Engineer: The target is a stress-response A/B barrel domain-containing protein from Bacillales: MYEHLVVFRFNEQYKPGNGEQLVQTLLALKDSIPGIVELTAGVNETEETENIHGYTLGLRVTFSDQEALRKYGPHPAHQHFVGLLEGIIENVVVVDYPVF

The starting antibody Fv, numbered sequentially along each chain, is: VH: QVQLQQWGAGLLKPSETLSLTCAVYGGSIRGYIWSWIRQPPGKGLEWIGEIYHSGSADYNPSLKSRVTMSVDTSKNQFSLKVSSVTAADTAVYFCARLNNFFRGMGVWGKGTTVTVSS VL: QSVLTQPPSASGTPGQRVSISCSGSSSFNEKALVWWYQQLPGTAPKLLIFANSMRPSGVPDRFSGSKSGTSASLAISGLRSEDEADYYCAAIDSEEMLYVFGTGTKVTVL

This is the structural model for those sequences.
């Protein structure tokens, strides 16, 4: 299996209600995109506030294999989510690794 | 700054195999998707396919039976082969880097003119 | 295969606003993202707009993209002679998950 971890940093155009709507859109991807074994998303609630660095939303996707991760990027449902980031996204950090 | 430099034979006879190579300078071939696009004389752009550094590829269905892409990570290069060429394969061929997340082609080679004689 | 249709040409005088439409069938629904490319004569394409309306670093803000339903548009405000080029939209075909370029629009500056 293959893990795909993403954290999102938003600019000042980001509004309080955006996080919940983005999370619901991300959660819906599990049923729309083949090869997703598990998907979780949420607003950052860490008590380590000095370590947030502006990253307020997290995504974890477990794929069946690396090929499923490769096809996830261009999938129309994923691209729809990317479009919702228009005007509010500042940066993303991505970590991909195999699971034994 | 990432730059793409491409080369290959520019004049072919029908039934020959087109072979083009694209080298990546100022960056790694890893972490991106690599694409080939062609443009027949006086016509629009046609996506040929894309390849990951792992060697996994997706091709335009109209060309899939004749197209092979490959990556040589040790040379920081990727390549295109088109078998059984005809005059319809006459075009300028571009290599490009596709951003994984936003899927835009932000870095392009300068193009290679390929002519298939009659 | 799906086709993204653009007008074959558009023109304006310096300082004017020019708009280019892009529309398609099954590969171009209300959720599809659109990219725009500029191709100056004799050169490779250049990414101008990604994800409907986002500009890469270095692209002037007089280039703007938008999308409403199944129709997308590129607008060039304050038209300049260096904007004379071919413009292509692109999208991912949702049925085959492949990258499709539009038919292209030649912009002429009068």
């Amino acid at each position: 299996m293959y893990e795909h971890l993403v954290v999102f940093r938003f600019n000042e155009q980001y509004k309080p209600g955006n996080g919940e709507q983005l999370v619901q859109t991300l959660l819906a991807l599990k049923d729309s995109i083949p090869g997703i074994v598990e998907l979780t998303a949420g607003v950052n609630e860490t008590e380590e506030t000095e370590n947030i660095h502006g990253y307020t939303l997290g995504l974890r996707v477990t794929f069946s294999d690396q090929e499923a991760l490769r096809k996830y990027g261009p999938h129309p449902a994923h691209q729809h989510f990317v479009g919702l980031l228009e005007g509010i996204i500042e940066n993303v950090v991505v970590v991909d690794y195999p699971v034994f | 700054q990432v730059q793409l430099q491409q080369w290959g034979a520019g004049l072919l006879k029908p039934s020959e195999t087109l072979s083009l190579t694209c080298a990546v300078y100022g960056g790694s071939i890893r972490g991106y998707i690599w694409s080939w696009i062609r443009q027949p004389p006086g016509k629009g752009l046609e996506w040929i396919g894309e390849i990951y550094h792992s060697g996994s590829a997706d091709y335009n269905p109209s060309l899939k039976s004749r197209v092979t892409m490959s990556v040589d990570t040790s040379k920081n290069q990727f390549s295109l082969k088109v078998s059984s060429v005809t005059a319809a394969d006459t075009a300028v061929y571009f290599c490009a880097r596709l951003n994984n997340f936003f899927r835009g082609m932000g870095v392009w080679g300068k193009g290679t003119t390929v002519t298939v004689s009659s | 295969q799906s086709v993204l249709t653009q007008p074959p040409s558009a023109s304006g005088t310096p300082g004017q606003r020019v708009s280019i439409s892009c529309s398609g069938s099954s590969s171009f629904n209300e959720k599809a993202l659109v990219w725009w490319y500029q191709q100056l004569p004799g050169t490779a394409p250049k990414l101008l707009i990604f994800a409907n309306s986002m500009r890469p670093s270095g692209v002037p803000d007089r280039f703007s993209g938008s999308k409403s339903g199944t129709s997308a548009s590129l607008a060039i405000s304050g038209l300049r002679s260096e904007d004379e080029a071919d413009y292509y939209c692109a999208a991912i075909d949702s049925e085959e998950m492949l990258y499709v370029f539009g038919t292209g629009t030649k912009v002429t500056v009068l």

Analyst: Every structure and binding verdict here comes from prediction, not measurement.

Engineer: I need at least the starting design's binding. Does L:Ala51Arg with L:Ser53Arg, in the light chain's CDR-L2, clear that bar?

Analyst: No, it is predicted to fall far short. L:Ser53 originally hydrogen-bonds to target Glu86, which L:Ala51 grazes. Arginines might seem to suit that acid, but the variant cannot be placed reliably, so contacts offer no explanation.

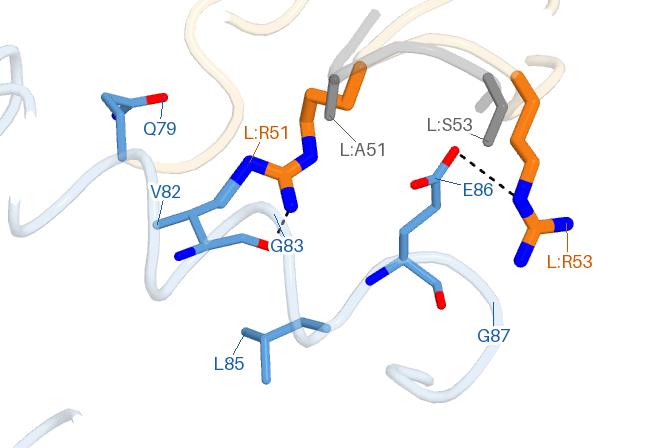
L:Ala51Arg and L:Ser53Arg near target Val82 and Glu86, with old side chains gray, new ones orange and target residues blue. Here and below, any dashes link polar atoms that lie close in one sampled model; the text goes by what most predictions agree on, which may be fewer bonds.

Engineer: How does H:Phe102Trp, in the heavy chain's CDR-H3, change affinity?

Analyst: It is predicted to raise it. Phenylalanine touches only target Val82, while tryptophan also reaches Leu85 and Ile89, probably burying more of this hydrophobic patch. This becomes the parent for subsequent mutations.

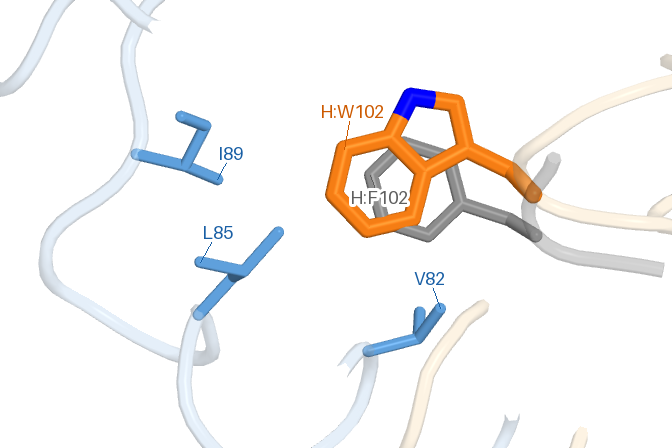
H:Phe102Trp beside target Val82, Leu85 and Ile89.

Engineer: Does H:Ile33Tyr with L:Phe28His, in CDR-H1 and CDR-L1, outperform the parent?

Analyst: No, it underperforms in the prediction. The new tyrosine reaches target Arg70, but H:Tyr52 loses its hydrogen bond to that residue's backbone, and contacts with target Pro74 and Pro76 disappear. Position L:28 makes no steady contact either way, and neither mutation can be blamed alone.

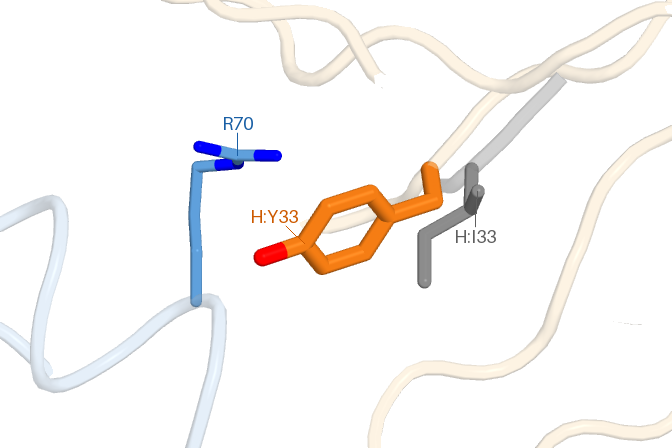
H:Ile33Tyr beside target Arg70.

Engineer: Is H:Ser56Leu, in CDR-H2, with L:Ala51Val at least as good as the parent?

Analyst: Yes, it is predicted to surpass it. Leucine keeps serine's contact with target Arg70, while valine rests against target Val82, plausibly extending the hydrophobic cover. CDR-L3 also gains contacts with target Lys71 and Pro76. Both mutations carry forward, though their contributions are unresolved.

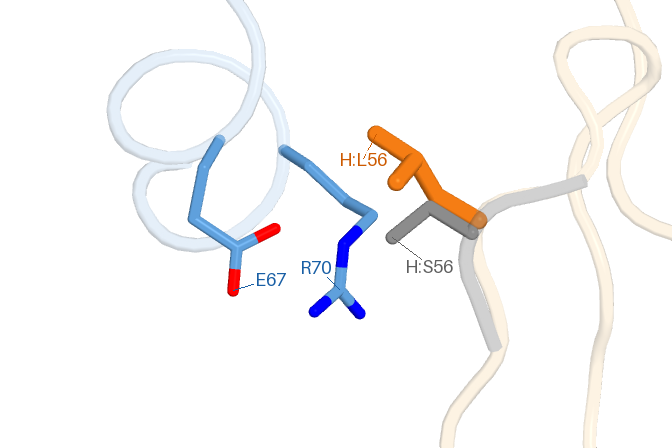
H:Ser56Leu beside target Glu67 and Arg70.

Engineer: What do L:Ser94Asn, L:Met97Glu and L:Leu98Ala, all in CDR-L3, do to affinity?

Analyst: They lower predicted affinity. L:Met97 lies along target Lys71, Pro74, His75 and Pro76, and glutamate gives all that up, perhaps because its charge prefers water. Position L:94 still touches Pro76, and L:98 stays off the target.

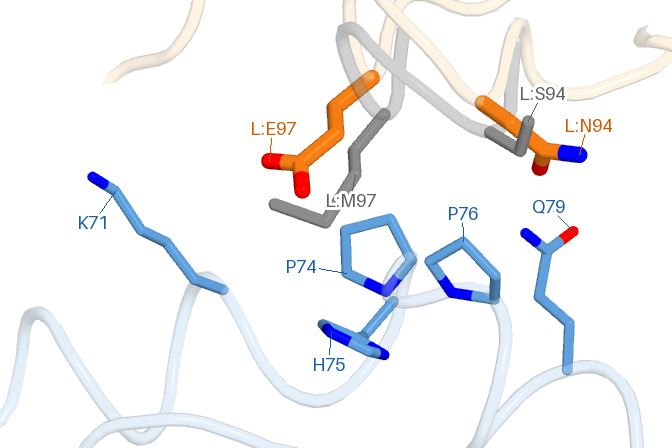
L:Met97Glu and L:Ser94Asn near target Lys71, Pro74, His75 and Pro76.

Engineer: Does L:Ile92Asn, in the same loop, beat the parent?

Analyst: No, its modelled binding is weaker. Isoleucine sits against target Pro74, whereas asparagine only brushes Pro74 and Pro76, and L:Ser94 and L:Met97 lose contacts too. The proline ring seems to prefer a nonpolar partner.

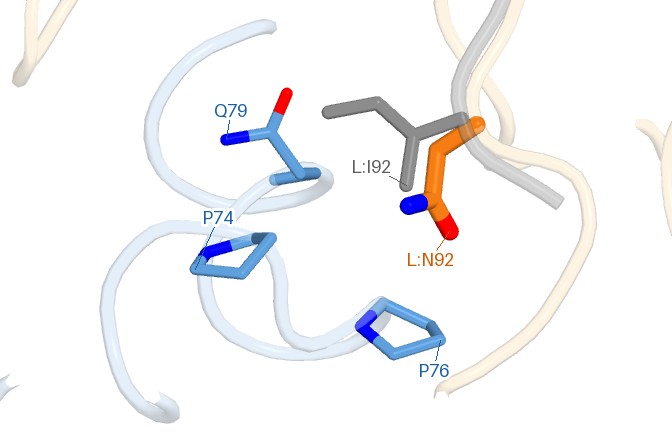
L:Ile92Asn near target Pro74, Pro76 and Gln79.

Engineer: Does H:Leu56Ile meet the parent's standard?

Analyst: Yes, it roughly matches it in the prediction. Both isomers lean on target Arg70, so branching appears to matter little here. The parent keeps leucine.

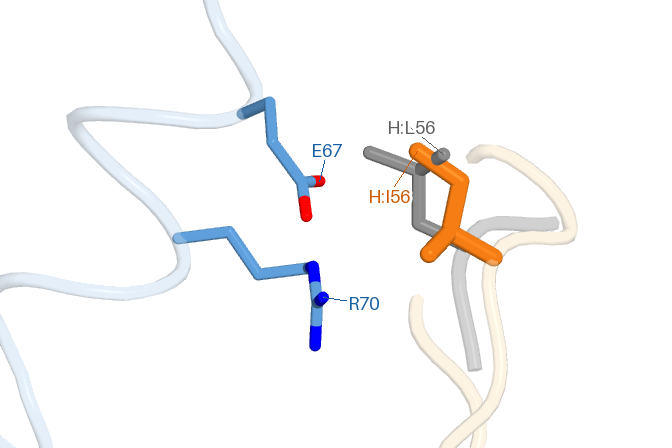
H:Leu56Ile beside target Glu67 and Arg70.

Engineer: How does affinity respond to H:Tyr52Phe, L:Leu33Asp and L:Ser53Met?

Analyst: It is predicted to drop sharply. In CDR-L1, L:Leu33 covers Gln79, Val82 and Gly83 on a target helix; aspartate offers only a hydrogen bond to Gly83's backbone. Methionine touches target Glu86 without serine's hydrogen bond, and phenylalanine stays on target Arg70. Either light-chain loss could contribute.

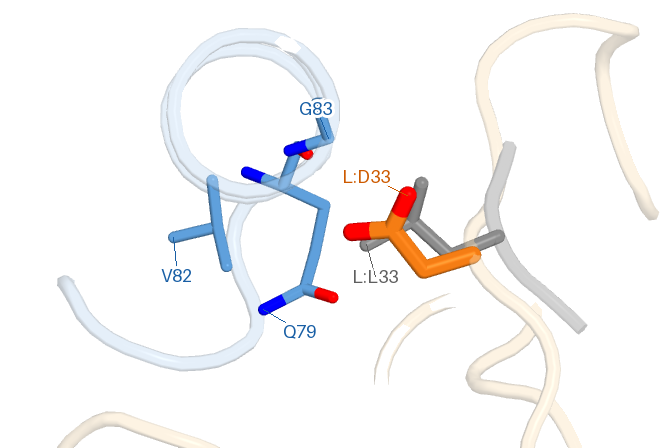
L:Leu33Asp beside target Gln79, Val82 and Gly83.

Engineer: Does L:Ser94Asn alone outperform the parent?

Analyst: No, it is expected to bind less well. Both side chains touch target Pro76, so the contacts do not explain the decline.

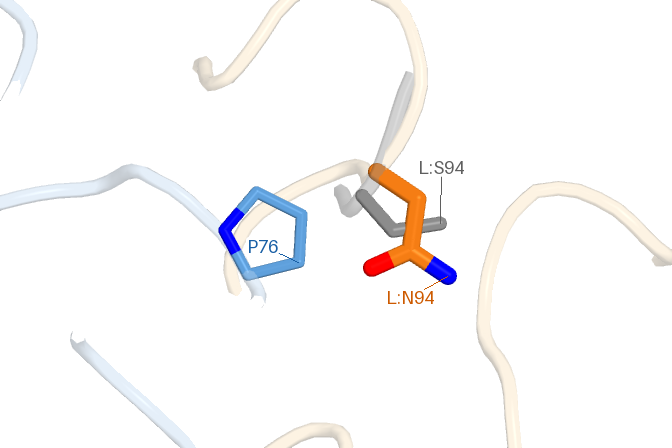
L:Ser94Asn beside target Pro76.

Engineer: Can H:Tyr52Asp, H:Trp102Tyr and L:Met97Phe together keep up with the parent?

Analyst: Yes, predicted binding is about equal. The aspartate and H:Glu50 form salt bridges with target Arg70. However, tyrosine merely skims the hydrophobic patch, and phenylalanine keeps target Pro74 through Pro76 but loses Lys71. Gains and losses may cancel, and the parent stays.

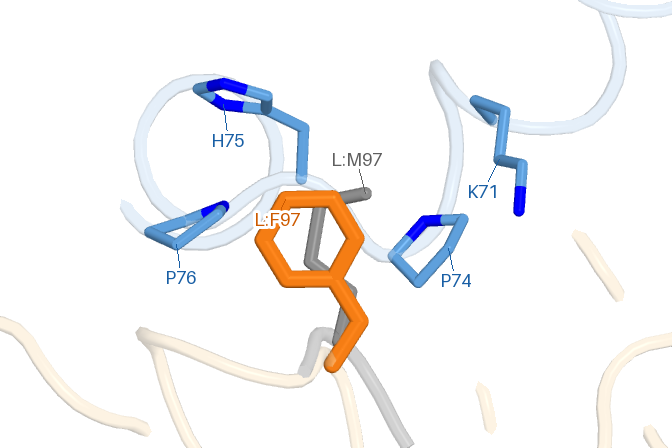
L:Met97Phe near target Lys71, Pro74, His75 and Pro76.

Engineer: How do H:Tyr52Gln, H:Arg103Asp and L:Met97Leu change affinity?

Analyst: Computed affinity falls. Glutamine still meets target Arg70, but aspartate loses arginine's contact with target Pro74, and leucine retains only Pro74 among methionine's partners. H:Phe101 also trades target Leu85 and Val92 for Gly73 and Pro74, suggesting poorer coverage of the hydrophobic patch.

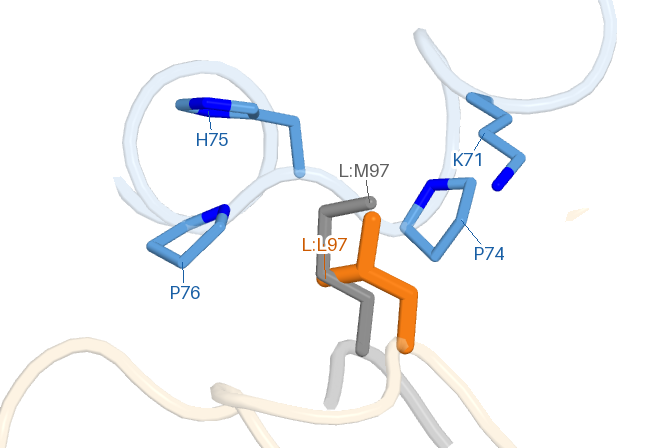
L:Met97Leu near target Lys71, Pro74, His75 and Pro76.

Engineer: Does H:Leu56Ser with L:Ala32Thr and L:Tyr99Pro outperform the parent?

Analyst: Yes, it does in the prediction, and it becomes the new parent. The restored serine touches target Arg70 and hydrogen-bonds to Glu67. Neither light-chain position contacts the target steadily, before or after, yet H:Phe101 gains target Phe8, H:Trp102 gains Val92 and L:Ile92 gains Gln79. Reshaping of CDR-L1 and CDR-L3 may help, but this round isolates no single cause.

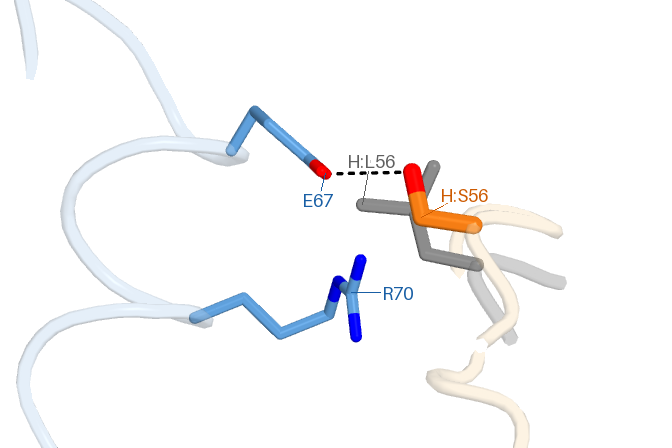
H:Leu56Ser beside target Glu67 and Arg70.

Engineer: Do H:Tyr52Phe, H:Phe101Tyr and L:Leu33Lys clear that new bar?

Analyst: No, modelled binding falls far short. Tyrosine at H:101 loses target Phe8, His78 and Val82, perhaps because its hydroxyl is hard to bury. Lysine keeps target Gly83 but loses Gln79 and Val82. H:Phe52 holds target Arg70 and adds Gln66, apparently too little to compensate.

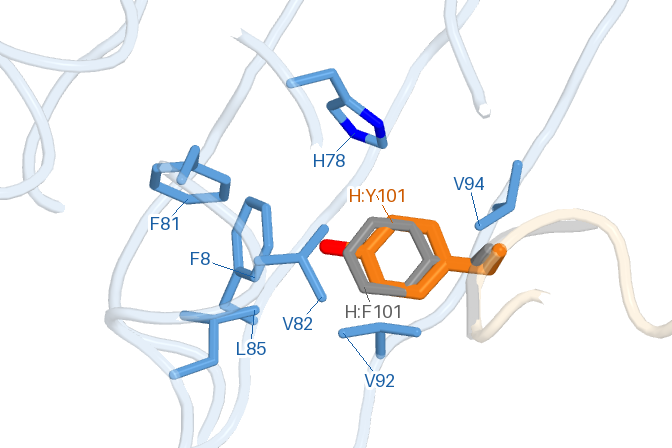
H:Phe101Tyr among target Phe8, His78, Val82, Leu85 and Val92.

Engineer: What does L:Leu33Thr alone do to affinity?

Analyst: It is predicted to lower it greatly. Threonine hydrogen-bonds to the backbone of target Gln79 but gives up leucine's packing along the helix, and CDR-H3 loses contacts with target Phe8 and Leu85. Leucine's nonpolar bulk seems worth more than that bond.

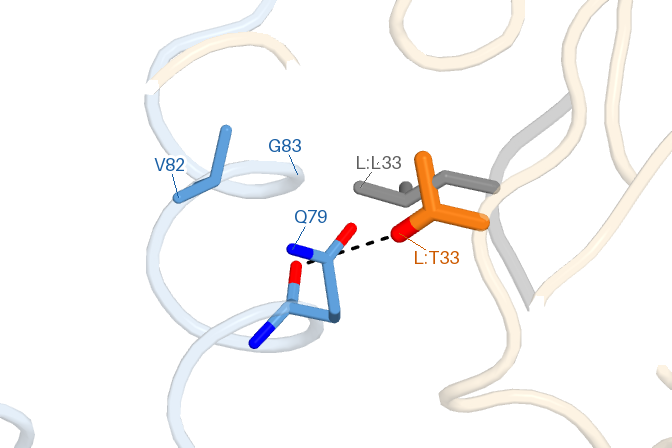
L:Leu33Thr beside target Gln79, Val82 and Gly83.

Engineer: Does H:His53Ser with L:Lys31Tyr, in CDR-H2 and CDR-L1, beat the parent?

Analyst: No, they are predicted to perform alike, so the parent stays. Tyrosine replaces lysine against target His80, and serine drops only a glancing contact with target Gln66. H:Ser56 and H:Phe101 also lose contacts, and why that costs so little is unclear.

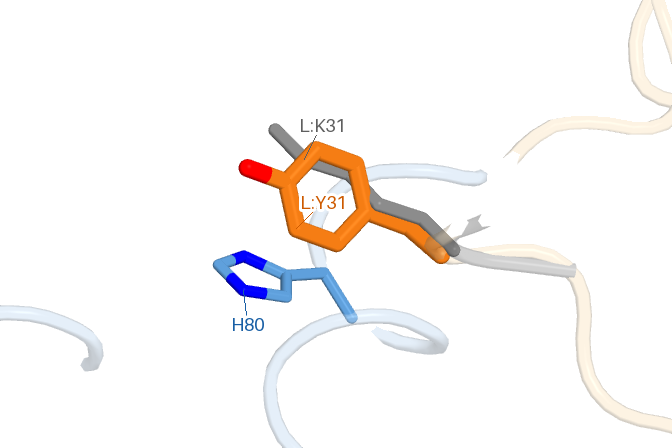
L:Lys31Tyr beside target His80.

Engineer: Is the variant with L:Leu33Gln, L:Met54Tyr and L:Ser94Ile at least as good as the parent?

Analyst: No, its predicted binding is far weaker. Tyrosine keeps methionine's contacts with target Glu86 and Ile89 and adds hydrogen bonds to the backbone of Leu85 and Gly87, while isoleucine settles against target Pro76. But glutamine swaps leucine's helix packing for a bond to target Gln79's backbone, and H:Trp102 loses Leu85 and Val92. The resemblance to threonine makes L:Leu33Gln a suspect, though it is not isolated.

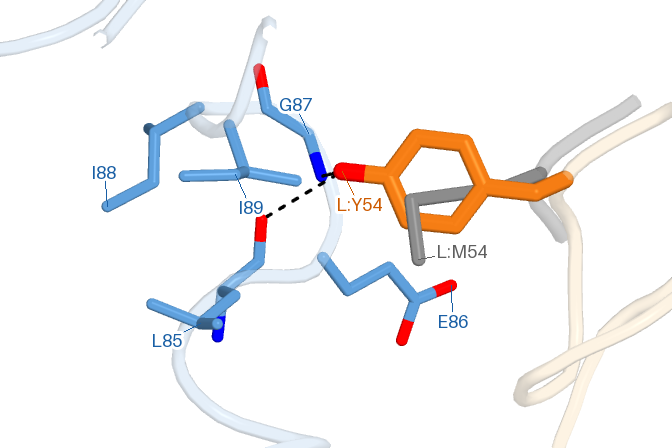
L:Met54Tyr near target Leu85, Glu86, Gly87 and Ile89.

Engineer: Which design is best overall?

Analyst: The parent carrying H:Phe102Trp, L:Ala32Thr, L:Ala51Val and L:Tyr99Pro, with H:56 back at serine. It has a confidently modelled interface and is predicted to bind far better than the start: VH: QVQLQQWGAGLLKPSETLSLTCAVYGGSIRGYIWSWIRQPPGKGLEWIGEIYHSGSADYNPSLKSRVTMSVDTSKNQFSLKVSSVTAADTAVYFCARLNNFWRGMGVWGKGTTVTVSS VL: QSVLTQPPSASGTPGQRVSISCSGSSSFNEKTLVWWYQQLPGTAPKLLIFVNSMRPSGVPDRFSGSKSGTSASLAISGLRSEDEADYYCAAIDSEEMLPVFGTGTKVTVL

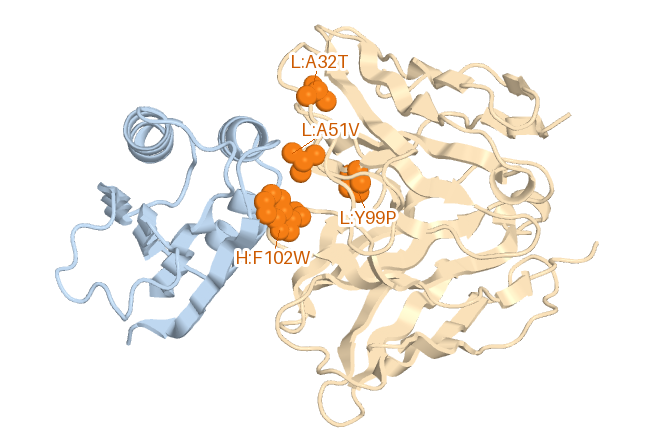
The final complex, with the target pale blue, the binder pale orange and side chains that differ from the start as orange spheres.

Engineer: What does this target want from a binder?

Analyst: The predictions favor broad nonpolar coverage around target Val82: phenylalanine at H:101 reaching Phe8, tryptophan at H:102 spanning Leu85 and Ile89, and leucine at L:33 along the helix, with L:Val51 alongside. Around target Pro74, they favor hydrophobic L:Ile92 and L:Met97, and serine over asparagine at L:94.

Polar contacts complete the modelled interface: H:Asp58 pairs with target Arg70, H:Ser56 with Glu67, and L:Asn52 and L:Ser53 with Glu86.

The predictions discourage paired arginines at L:51 and L:53, and polar replacements at L:92 or, less certainly, L:97. Above all, every variant with a polar or charged residue at L:33 is predicted to bind far worse, even when it gains a hydrogen bond.